# Reading an Antibody Interface on a Bacterial RNA-Binding Protein

## The surface under the antibody

The target is an RNA-binding protein from the Terrabacteria group, and the sequence used may be one domain of it. The antibody covers a mixed surface of helices, strand ends and loops, rich in acidic side chains and tyrosines, with a few basic residues among them. The binder is an Fv, a heavy and a light variable domain. Every structure and every effect on binding described here is computed by a model that predicts structures and scores their interfaces; nothing has been measured.

Target sequence: MYLNNEPFQRVKAQTKKIELRLYDEKRQLLKENDFIEFTNRTTLEKITVQIIRLHRYTNFEELYKYFDKISIGYDESDTAHYQDMEQYYSMEEQEKYGVIGIEIELICERANT

Starting antibody, heavy then light: VH: QVQLVQSGAEMKKPGSSVKVSCKASGGTSDYYRIDWVRQAPGQGLEWMGGIDAFTGVAKYAEKFQGRLTITADRATNTAYMELSSLRFEDTAIYYCARSDTETGFPGYFDYWGQGTLVTVSS VL: DIVMTQSPLSLPVTPGEPASISCRSNQSRPPGLGDDYLNWYLQRPGQSPQVLIYFASNRYPGVPDRFSGSGSGTDFTLKISRVEAEDVGVYYCMQGYYQIFTFGPGTKVDIK

Modelled complex:
Amino acid sequence: MYLNNEPFQRVKAQTKKIELRLYDEKRQLLKENDFIEFTNRTTLEKITVQIIRLHRYTNFEELYKYFDKISIGYDESDTAHYQDMEQYYSMEEQEKYGVIGIEIELICERANT
Amino acid sequence: QVQLVQSGAEMKKPGSSVKVSCKASGGTSDYYRIDWVRQAPGQGLEWMGGIDAFTGVAKYAEKFQGRLTITADRATNTAYMELSSLRFEDTAIYYCARSDTETGFPGYFDYWGQGTLVTVSS
Amino acid sequence: DIVMTQSPLSLPVTPGEPASISCRSNQSRPPGLGDDYLNWYLQRPGQSPQVLIYFASNRYPGVPDRFSGSGSGTDFTLKISRVEAEDVGVYYCMQGYYQIFTFGPGTKVDIK
Repeated sequence: MYLNNEPFQRVKAQTKKIELRLYDEKRQLLKENDFIEFTNRTTLEKITVQIIRLHRYTNFEELYKYFDKISIGYDESDTAHYQDMEQYYSMEEQEKYGVIGIEIELICERANT
Repeated sequence: QVQLVQSGAEMKKPGSSVKVSCKASGGTSDYYRIDWVRQAPGQGLEWMGGIDAFTGVAKYAEKFQGRLTITADRATNTAYMELSSLRFEDTAIYYCARSDTETGFPGYFDYWGQGTLVTVSS
Repeated sequence: DIVMTQSPLSLPVTPGEPASISCRSNQSRPPGLGDDYLNWYLQRPGQSPQVLIYFASNRYPGVPDRFSGSGSGTDFTLKISRVEAEDVGVYYCMQGYYQIFTFGPGTKVDIK
């Protein structure tokens, strides 16, 4: 799976613990304990995470009620608002598919090899 | 390598419609968006609208709302634009452009079609 | 309405010399977005546009390193450190926010 550079760095730093996606046909195949290889869209660097838990919601407005802003990828200086996700996924897309918070844990990275 | 191949040039009369196709090939992902960008003779690039080929959700520039329809067929990896009520000023080269939607809205185009000349004359 | 401007609109150059193109937008980066979605395209004569720079400063794979992008927010610059004959064409900036794209007017780069 691809990540934009900033979210990628925050997963690597272990501050971002929840990846946010549409609950589309590809994400419907995800299972707890599966491994995901993230690729940075800009640098092509790779990291591997394990899925700890899957959190399904109707839209990001509902999802944002249950997670602190740091865990979903904001920093301390940010003001988090669920409408920020409309840059990535329109409200029409969220209504069509629903959304998923993918709770992840960085494993001992392949970068040490 | 991703390739975008568009349908051939069109000669149209004012008041008619044109439908241009854009077939994507060589990609490994089902997650892409096709946008339509036109260029009138001697003019710059103008974004018209686009469609997420996976979700089927289209977005239109306000200028074209009501006379532009963009569709996609996932089975054939082909996107279409249809522009109705053609005017002389709709004479342009119409490009399709692709972007990756794996992380949602991509913000830039990585591949372009060869362009389709549409000439509107009486 | 979103307004994008480029300066200059026409840029005659001598091969081997540097060139610089500015792009300005009246629309700033959305809150919570970590990158400026400001991109640069080159359209060579008779060709389709091609991406040079994405997200303000990232060179697309295969683009020569004489091209560099910089800037943030509403003000951006494309630089060519040493212009070559193949760099002739029209350079467009493009902004992509809220599922909508907007092109700048273009800068025609041509040999003196």

Binder residues carry the prefix H: or L:, target residues carry none, and numbering runs sequentially along each chain. At the start, the heavy chain reaches E93, K96 and Y97 through CDR-H2, and Y2, R21 and R41 through CDR-H3. The light chain lies mostly over N4, Q87 and Y88. The baseline is the best design so far, and each trial is compared with it.

## The tips of CDR-H3 and CDR-L3

Q: Trial 1 makes the replacement H:T103->S in CDR-H3. What does losing one methyl group do?

A: The score hardly moves, and the baseline stays. H:T103 packs against Y2 and L3 and hydrogen-bonds to R41. H:S103 gives up those contacts and hydrogen-bonds to the backbone of Y2 instead. Perhaps one polar contact makes up for the other, since serine keeps the hydroxyl.

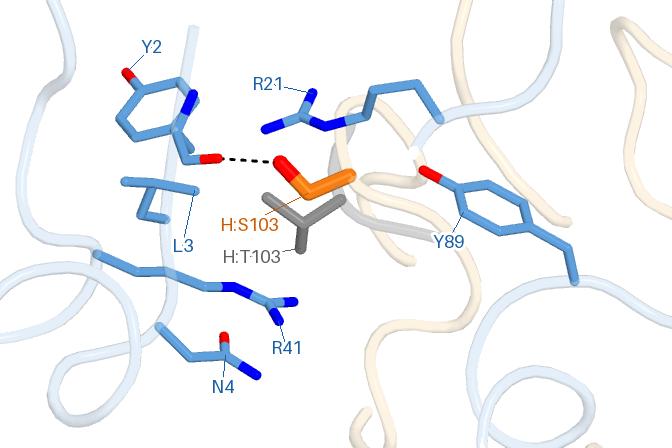
Close-up of H:T103->S near Y2, L3 and R41, with the old side chain in gray, the new one in orange and the target's residues in blue. Throughout, dashed lines are the polar contacts of just the one model drawn; a bond that most other predictions lack is treated as absent in the text.

Q: Trial 2 turns to CDR-L3 with L:Q99->N, an amide on a shorter stem. How does it fare?

A: It is inferior by the score, so the baseline is kept. L:Q99 only grazes the stretch from E86 to S90, along with E93, and L:N99 has no reliably modelled position. The shorter side chain may simply reach less well, but the contacts are too sparse to settle it.

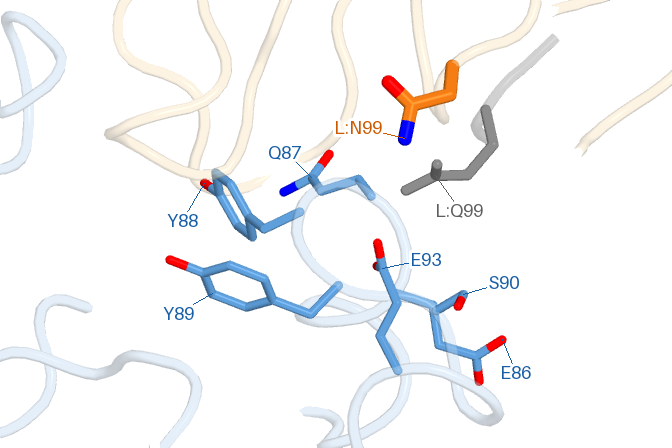
Close-up of L:Q99->N with E86, Q87, Y88 and E93.

Q: Trial 3 returns to the same CDR-H3 position with H:T103->N. Does a larger polar side chain change the picture?

A: No real change is predicted, and the baseline stands. The bond to R41 gives way to one with R21, and the packing moves from Y2 and L3 to M1, Y2 and R21. Elsewhere, H:E102 loses its packing on Y2, while L:Y37 gains a hydrogen bond to Y88. These gains and losses may roughly cancel.

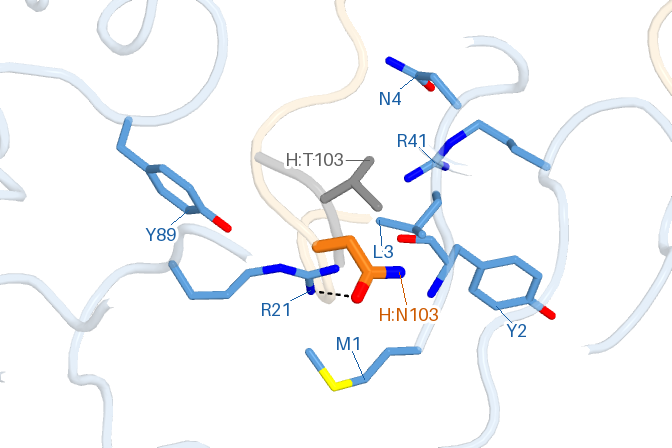
Close-up of H:T103->N with M1, Y2, R21 and R41.

Q: Trial 4 makes L:Y98->F in CDR-L3, removing only a hydroxyl. Is that hydroxyl needed?

A: Apparently not: the two versions score about level, and the baseline is unchanged. The backbone of residue 98 hydrogen-bonds to Q87 either way, and L:F98 also packs against E86 and Q87. The likely reason is that the contact kept throughout does not involve the hydroxyl.

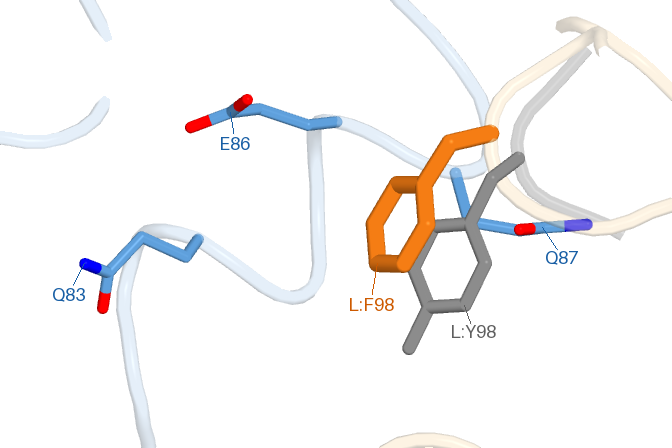
Close-up of L:Y98->F with Q83, E86 and Q87.

## CDR-H2 opposite E93

Q: Trial 5 makes H:D52->L in CDR-H2, swapping an acid for a greasy side chain. What follows?

A: The replacement is predicted to weaken binding, and it is not adopted. H:D52 sits close to E93, two negative charges side by side. Leucine removes that clash of charge, but its own position is not modelled with confidence. A plausible reading is that it offers the acidic E93 nothing in return.

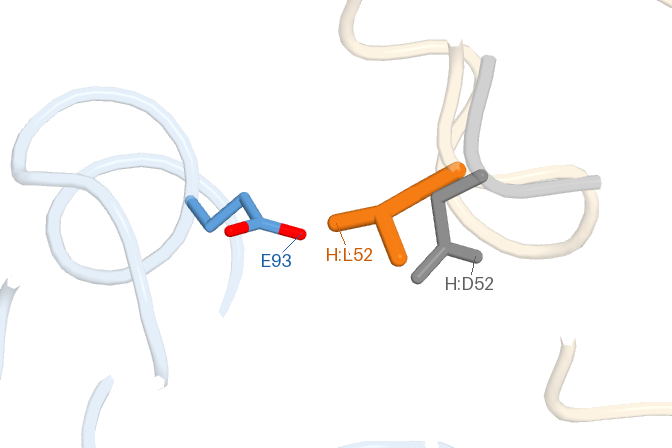
Close-up of H:D52->L with E93.

## Where CDR-H3 meets CDR-L1

Q: Trial 6 makes two replacements together, H:F105->N in CDR-H3 and L:G32->I in CDR-L1. What is their joint effect?

A: The pair is predicted to bind more tightly, and it becomes the new baseline. H:F105 packs on Q87 and Y88 and shares a backbone-to-backbone hydrogen bond with Y88. H:N105 keeps the packing on Y88, its side chain bonds to the backbone of Q87, and its own backbone bonds to R41. L:G32 makes only slight contact with Y74 and D84, whereas L:I32 packs on Y74 and Y88. Added polar contact and added greasy contact could both help, but the trial cannot divide the credit.

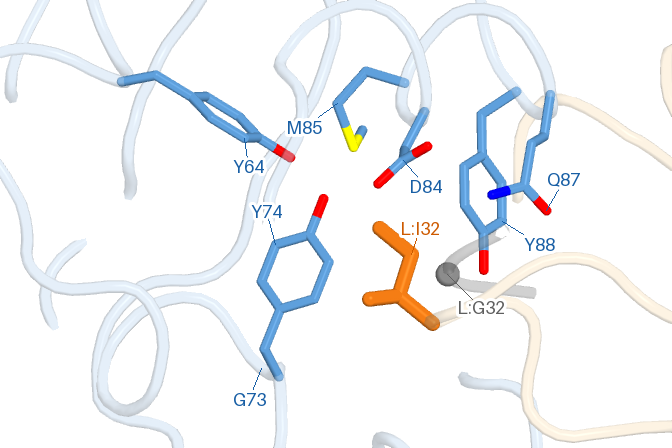
Close-up of L:G32->I with Y74, D84, Q87 and Y88.

Q: Trial 7 again changes both loops, with H:G104->V and L:G34->K. Does filling two glycine positions pay?

A: The predicted effect is strongly negative, and both replacements are dropped. H:V104 gains packing on Y88 and Y89. L:K34 packs on E6 and forms salt bridges with D75 and D78, but it also lies near R10, a like charge. Meanwhile H:E102 loses its salt bridge with R27, and H:N105 loses its bond to the backbone of Q87. Those losses may outweigh the new contacts, though neither replacement can be blamed alone.

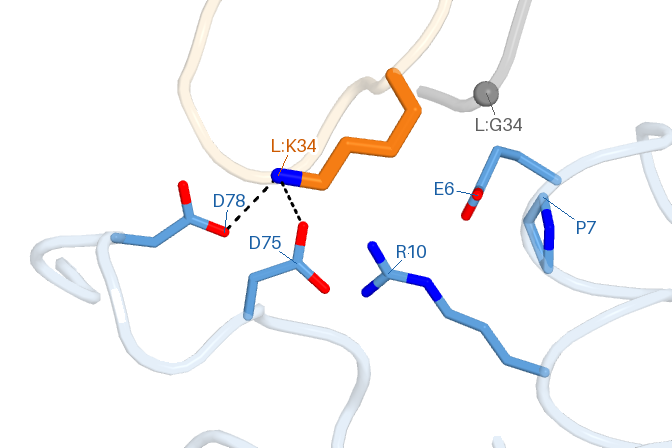
Close-up of L:G34->K with E6, R10, D75 and D78.

## CDR-H2 along the acidic helix

Q: Trial 8 makes H:F54->N in CDR-H2. What happens when an aromatic ring becomes a small amide?

A: The new version scores above the baseline and replaces it. H:F54 packs on D24 and E25, both acidic. H:N54 leaves them, and its backbone hydrogen-bonds to Y97. A polar side chain probably suits these charged surroundings better than a greasy ring, even with less packing.

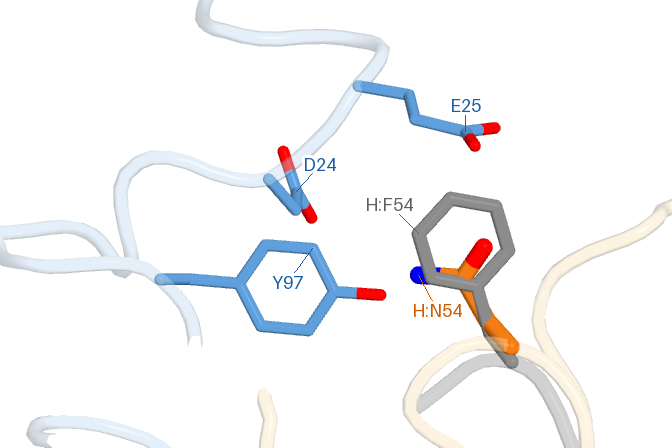
Close-up of H:F54->N with D24, E25 and Y97.

Q: Trial 9 revisits the position facing E93, this time with H:D52->R. What does reversing the charge do?

A: It is superior by a wide margin in the score, and it is carried forward. In place of an acid beside E93, H:R52 forms a salt bridge with E93, packs on it and on Y89, and hydrogen-bonds to the backbone of Y88. Nearby, H:T103 packs on L3, N4 and R41 as well, while a few contacts elsewhere are lost. Exchanging repulsion for attraction is the likeliest source of the gain.

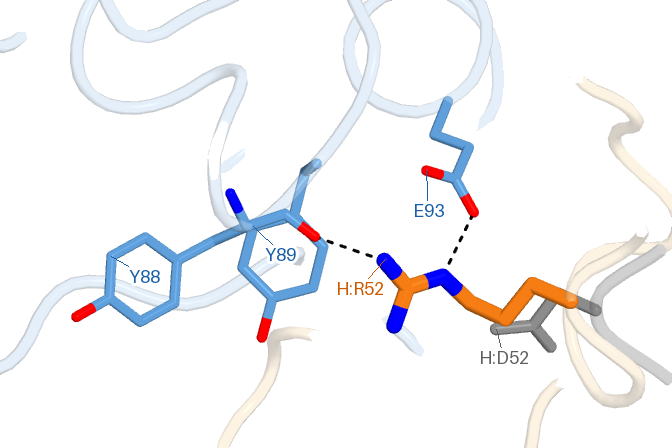
Close-up of H:D52->R with Y88, Y89 and E93.

## CDR-L1 beside E6, and the heavy loops again

Q: Trial 10 makes L:G34->N in CDR-L1. Is a small polar side chain welcome here?

A: It is predicted to bind more weakly, so L:G34 remains. The glycine barely contacts E6, and L:N34 packs against it. Yet H:T103 loses its hydrogen bond to R41, H:N105 loses one to N4, and L:F55 no longer packs on R41. The added bulk may disturb neighbors that matter more.

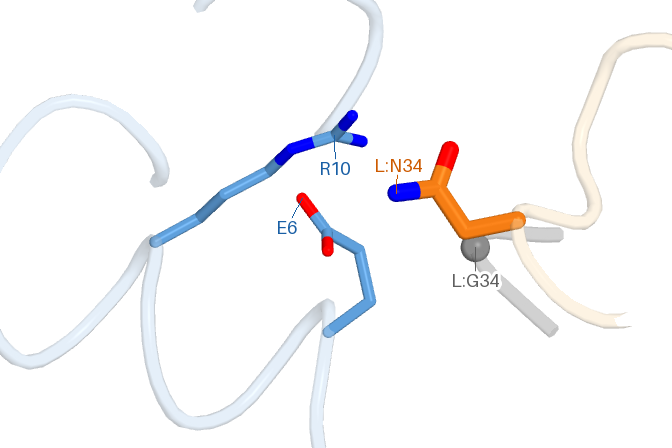
Close-up of L:G34->N with E6 and R10.

Q: Trial 11 pairs H:V57->P in CDR-H2 with H:G104->R in CDR-H3. How does the pair score?

A: Far below the baseline, which is retained. H:V57 packs on E92 and E93, and H:G104 lightly touches R21, Y88 and Y89. Neither new side chain is placed with confidence. Arginine near R21 could be repelled, and proline is rigid, but the contacts do not show which replacement does the harm.

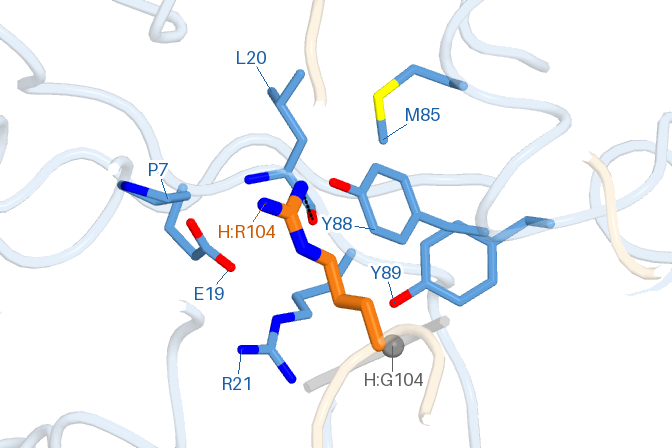
Close-up of H:G104->R with R21, M85, Y88 and Y89.

## The CDR-L2 contact with R41

Q: Trial 12 makes L:F55->H in CDR-L2. Can a smaller, more polar ring stand in for phenylalanine?

A: Not by this prediction: binding is expected to weaken, and the baseline holds. L:F55 packs on R41, but L:H55 makes only light contact with R41 and N4. H:N105 also loses its bond to N4, though other polar contacts appear. Histidine probably offers R41 a poorer packing surface.

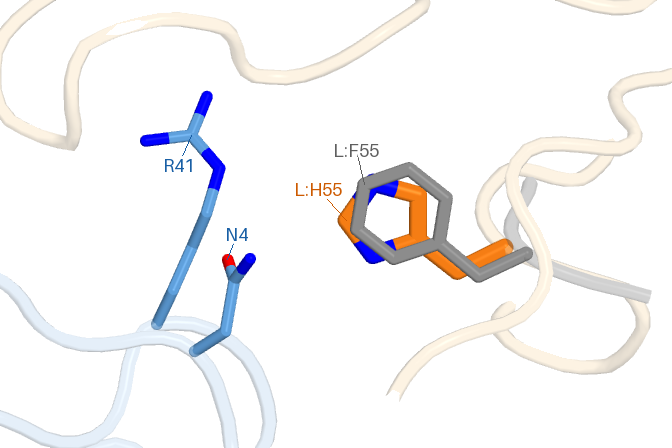
Close-up of L:F55->H with N4 and R41.

## CDR-H2 and the charge of E93

Q: Trial 13 makes H:T55->D in CDR-H2. What does a negative charge do here?

A: The predicted effect is negative, and large; the replacement is rejected. H:T55 hydrogen-bonds to E93, packs on E93 and Y97, and bonds to K96 through its backbone. H:D55 keeps the packing and the backbone bond but swaps the bond to E93 for a like charge beside it. H:R52 also loses its bond to the backbone of Y88. Repulsion from E93 is the natural explanation.

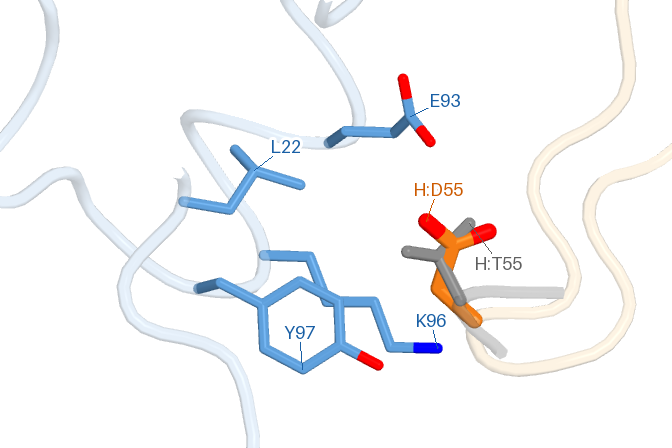
Close-up of H:T55->D with L22, E93, K96 and Y97.

Q: Trial 14 makes H:R52->K, keeping the positive charge on a different side chain. Is arginine itself required?

A: The two score about equally, so the baseline keeps its arginine. H:K52 retains the salt bridge and packing with E93 and the hydrogen bond to the backbone of Y88, losing only the packing on Y89. The shared positive charge seems to be what counts.

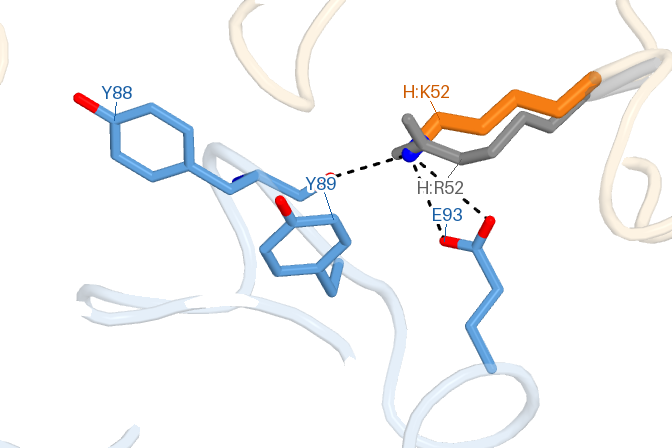
Close-up of H:R52->K with Y88, Y89 and E93.

## CDR-L1 over N4, Q87 and E6

Q: Trial 15 makes L:Y37->W in CDR-L1. Does a bigger aromatic ring help?

A: It scores far below the baseline and is set aside. L:Y37 hydrogen-bonds to N4 and packs on Q87. L:W37 keeps Q87 and adds Y88, but the bond to N4 is gone. Losing that polar contact, or fitting in the extra bulk, may be the cost.

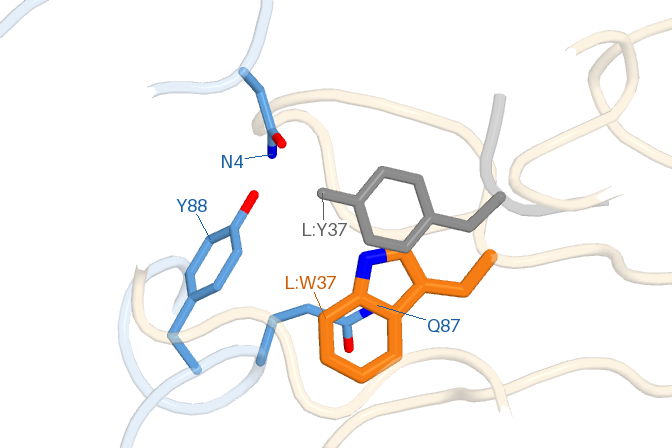
Close-up of L:Y37->W with N4, Q87 and Y88.

Q: Trial 16 makes L:G34->S, the smallest polar side chain tried at this position. Does it fit?

A: It is predicted to weaken binding severely, and the glycine stays. L:S34 gains a hydrogen bond to E6 and packs on it, yet H:N105 loses its bond to N4 and L:F55 its packing on R41. As with asparagine, local gains come with losses nearby, which suggests that any side chain here is disruptive.

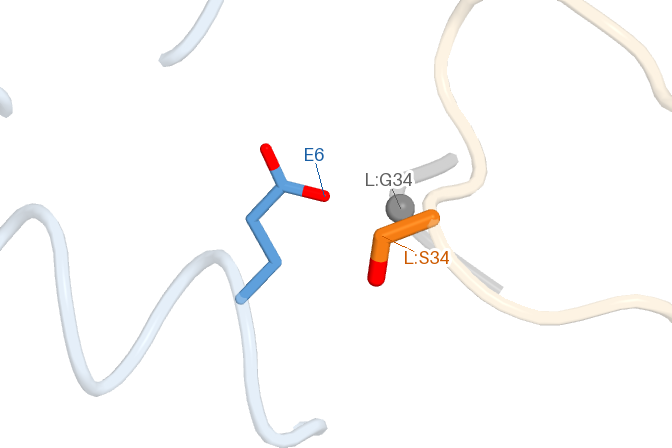
Close-up of L:G34->S with E6.

## The whole interface

The overall best is the baseline set in trial 9, carrying H:D52->R, H:F54->N, H:F105->N and L:G32->I. It scores far above the starting antibody, and its interface is modelled with confidence.

Final antibody, heavy then light: VH: QVQLVQSGAEMKKPGSSVKVSCKASGGTSDYYRIDWVRQAPGQGLEWMGGIRANTGVAKYAEKFQGRLTITADRATNTAYMELSSLRFEDTAIYYCARSDTETGNPGYFDYWGQGTLVTVSS VL: DIVMTQSPLSLPVTPGEPASISCRSNQSRPPILGDDYLNWYLQRPGQSPQVLIYFASNRYPGVPDRFSGSGSGTDFTLKISRVEAEDVGVYYCMQGYYQIFTFGPGTKVDIK

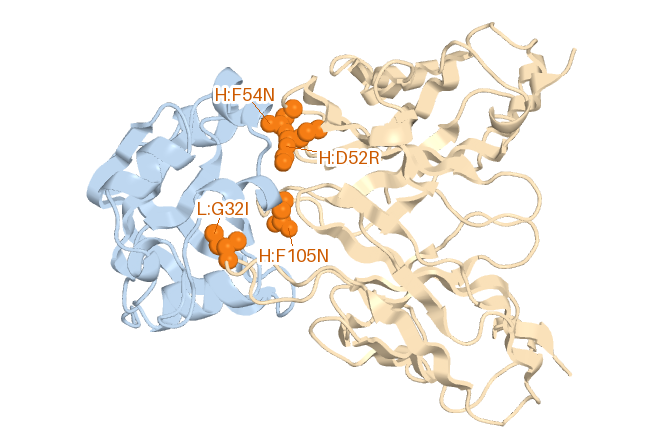
The whole final complex, with the target in pale blue, the binder in pale orange and the side chains that differ from the start as orange spheres.

## What this target wants from a binder

The predictions favor matching charge around E93 first. Position H:52 wants a positive side chain, arginine or lysine; an acid or leucine does worse. H:55 wants a neutral threonine that can hydrogen-bond to E93, not an acid. Beside D24 and E25, H:54 does better with asparagine than with phenylalanine.

In CDR-H3, H:103 tolerates threonine, serine or asparagine. Asparagine at H:105 and isoleucine at L:32 are favored as a pair, with their separate shares unknown. H:104 is best left as glycine for now, though both replacements there were tried alongside others.

On the light chain, L:37 favors a tyrosine that reaches N4, and L:55 a phenylalanine that packs on R41. L:98 accepts tyrosine or phenylalanine, while L:99 favors glutamine over asparagine. L:34 should stay glycine: asparagine and serine each score worse there despite touching E6, and lysine fails in company. A new contact is worth little if it unsettles its neighbors.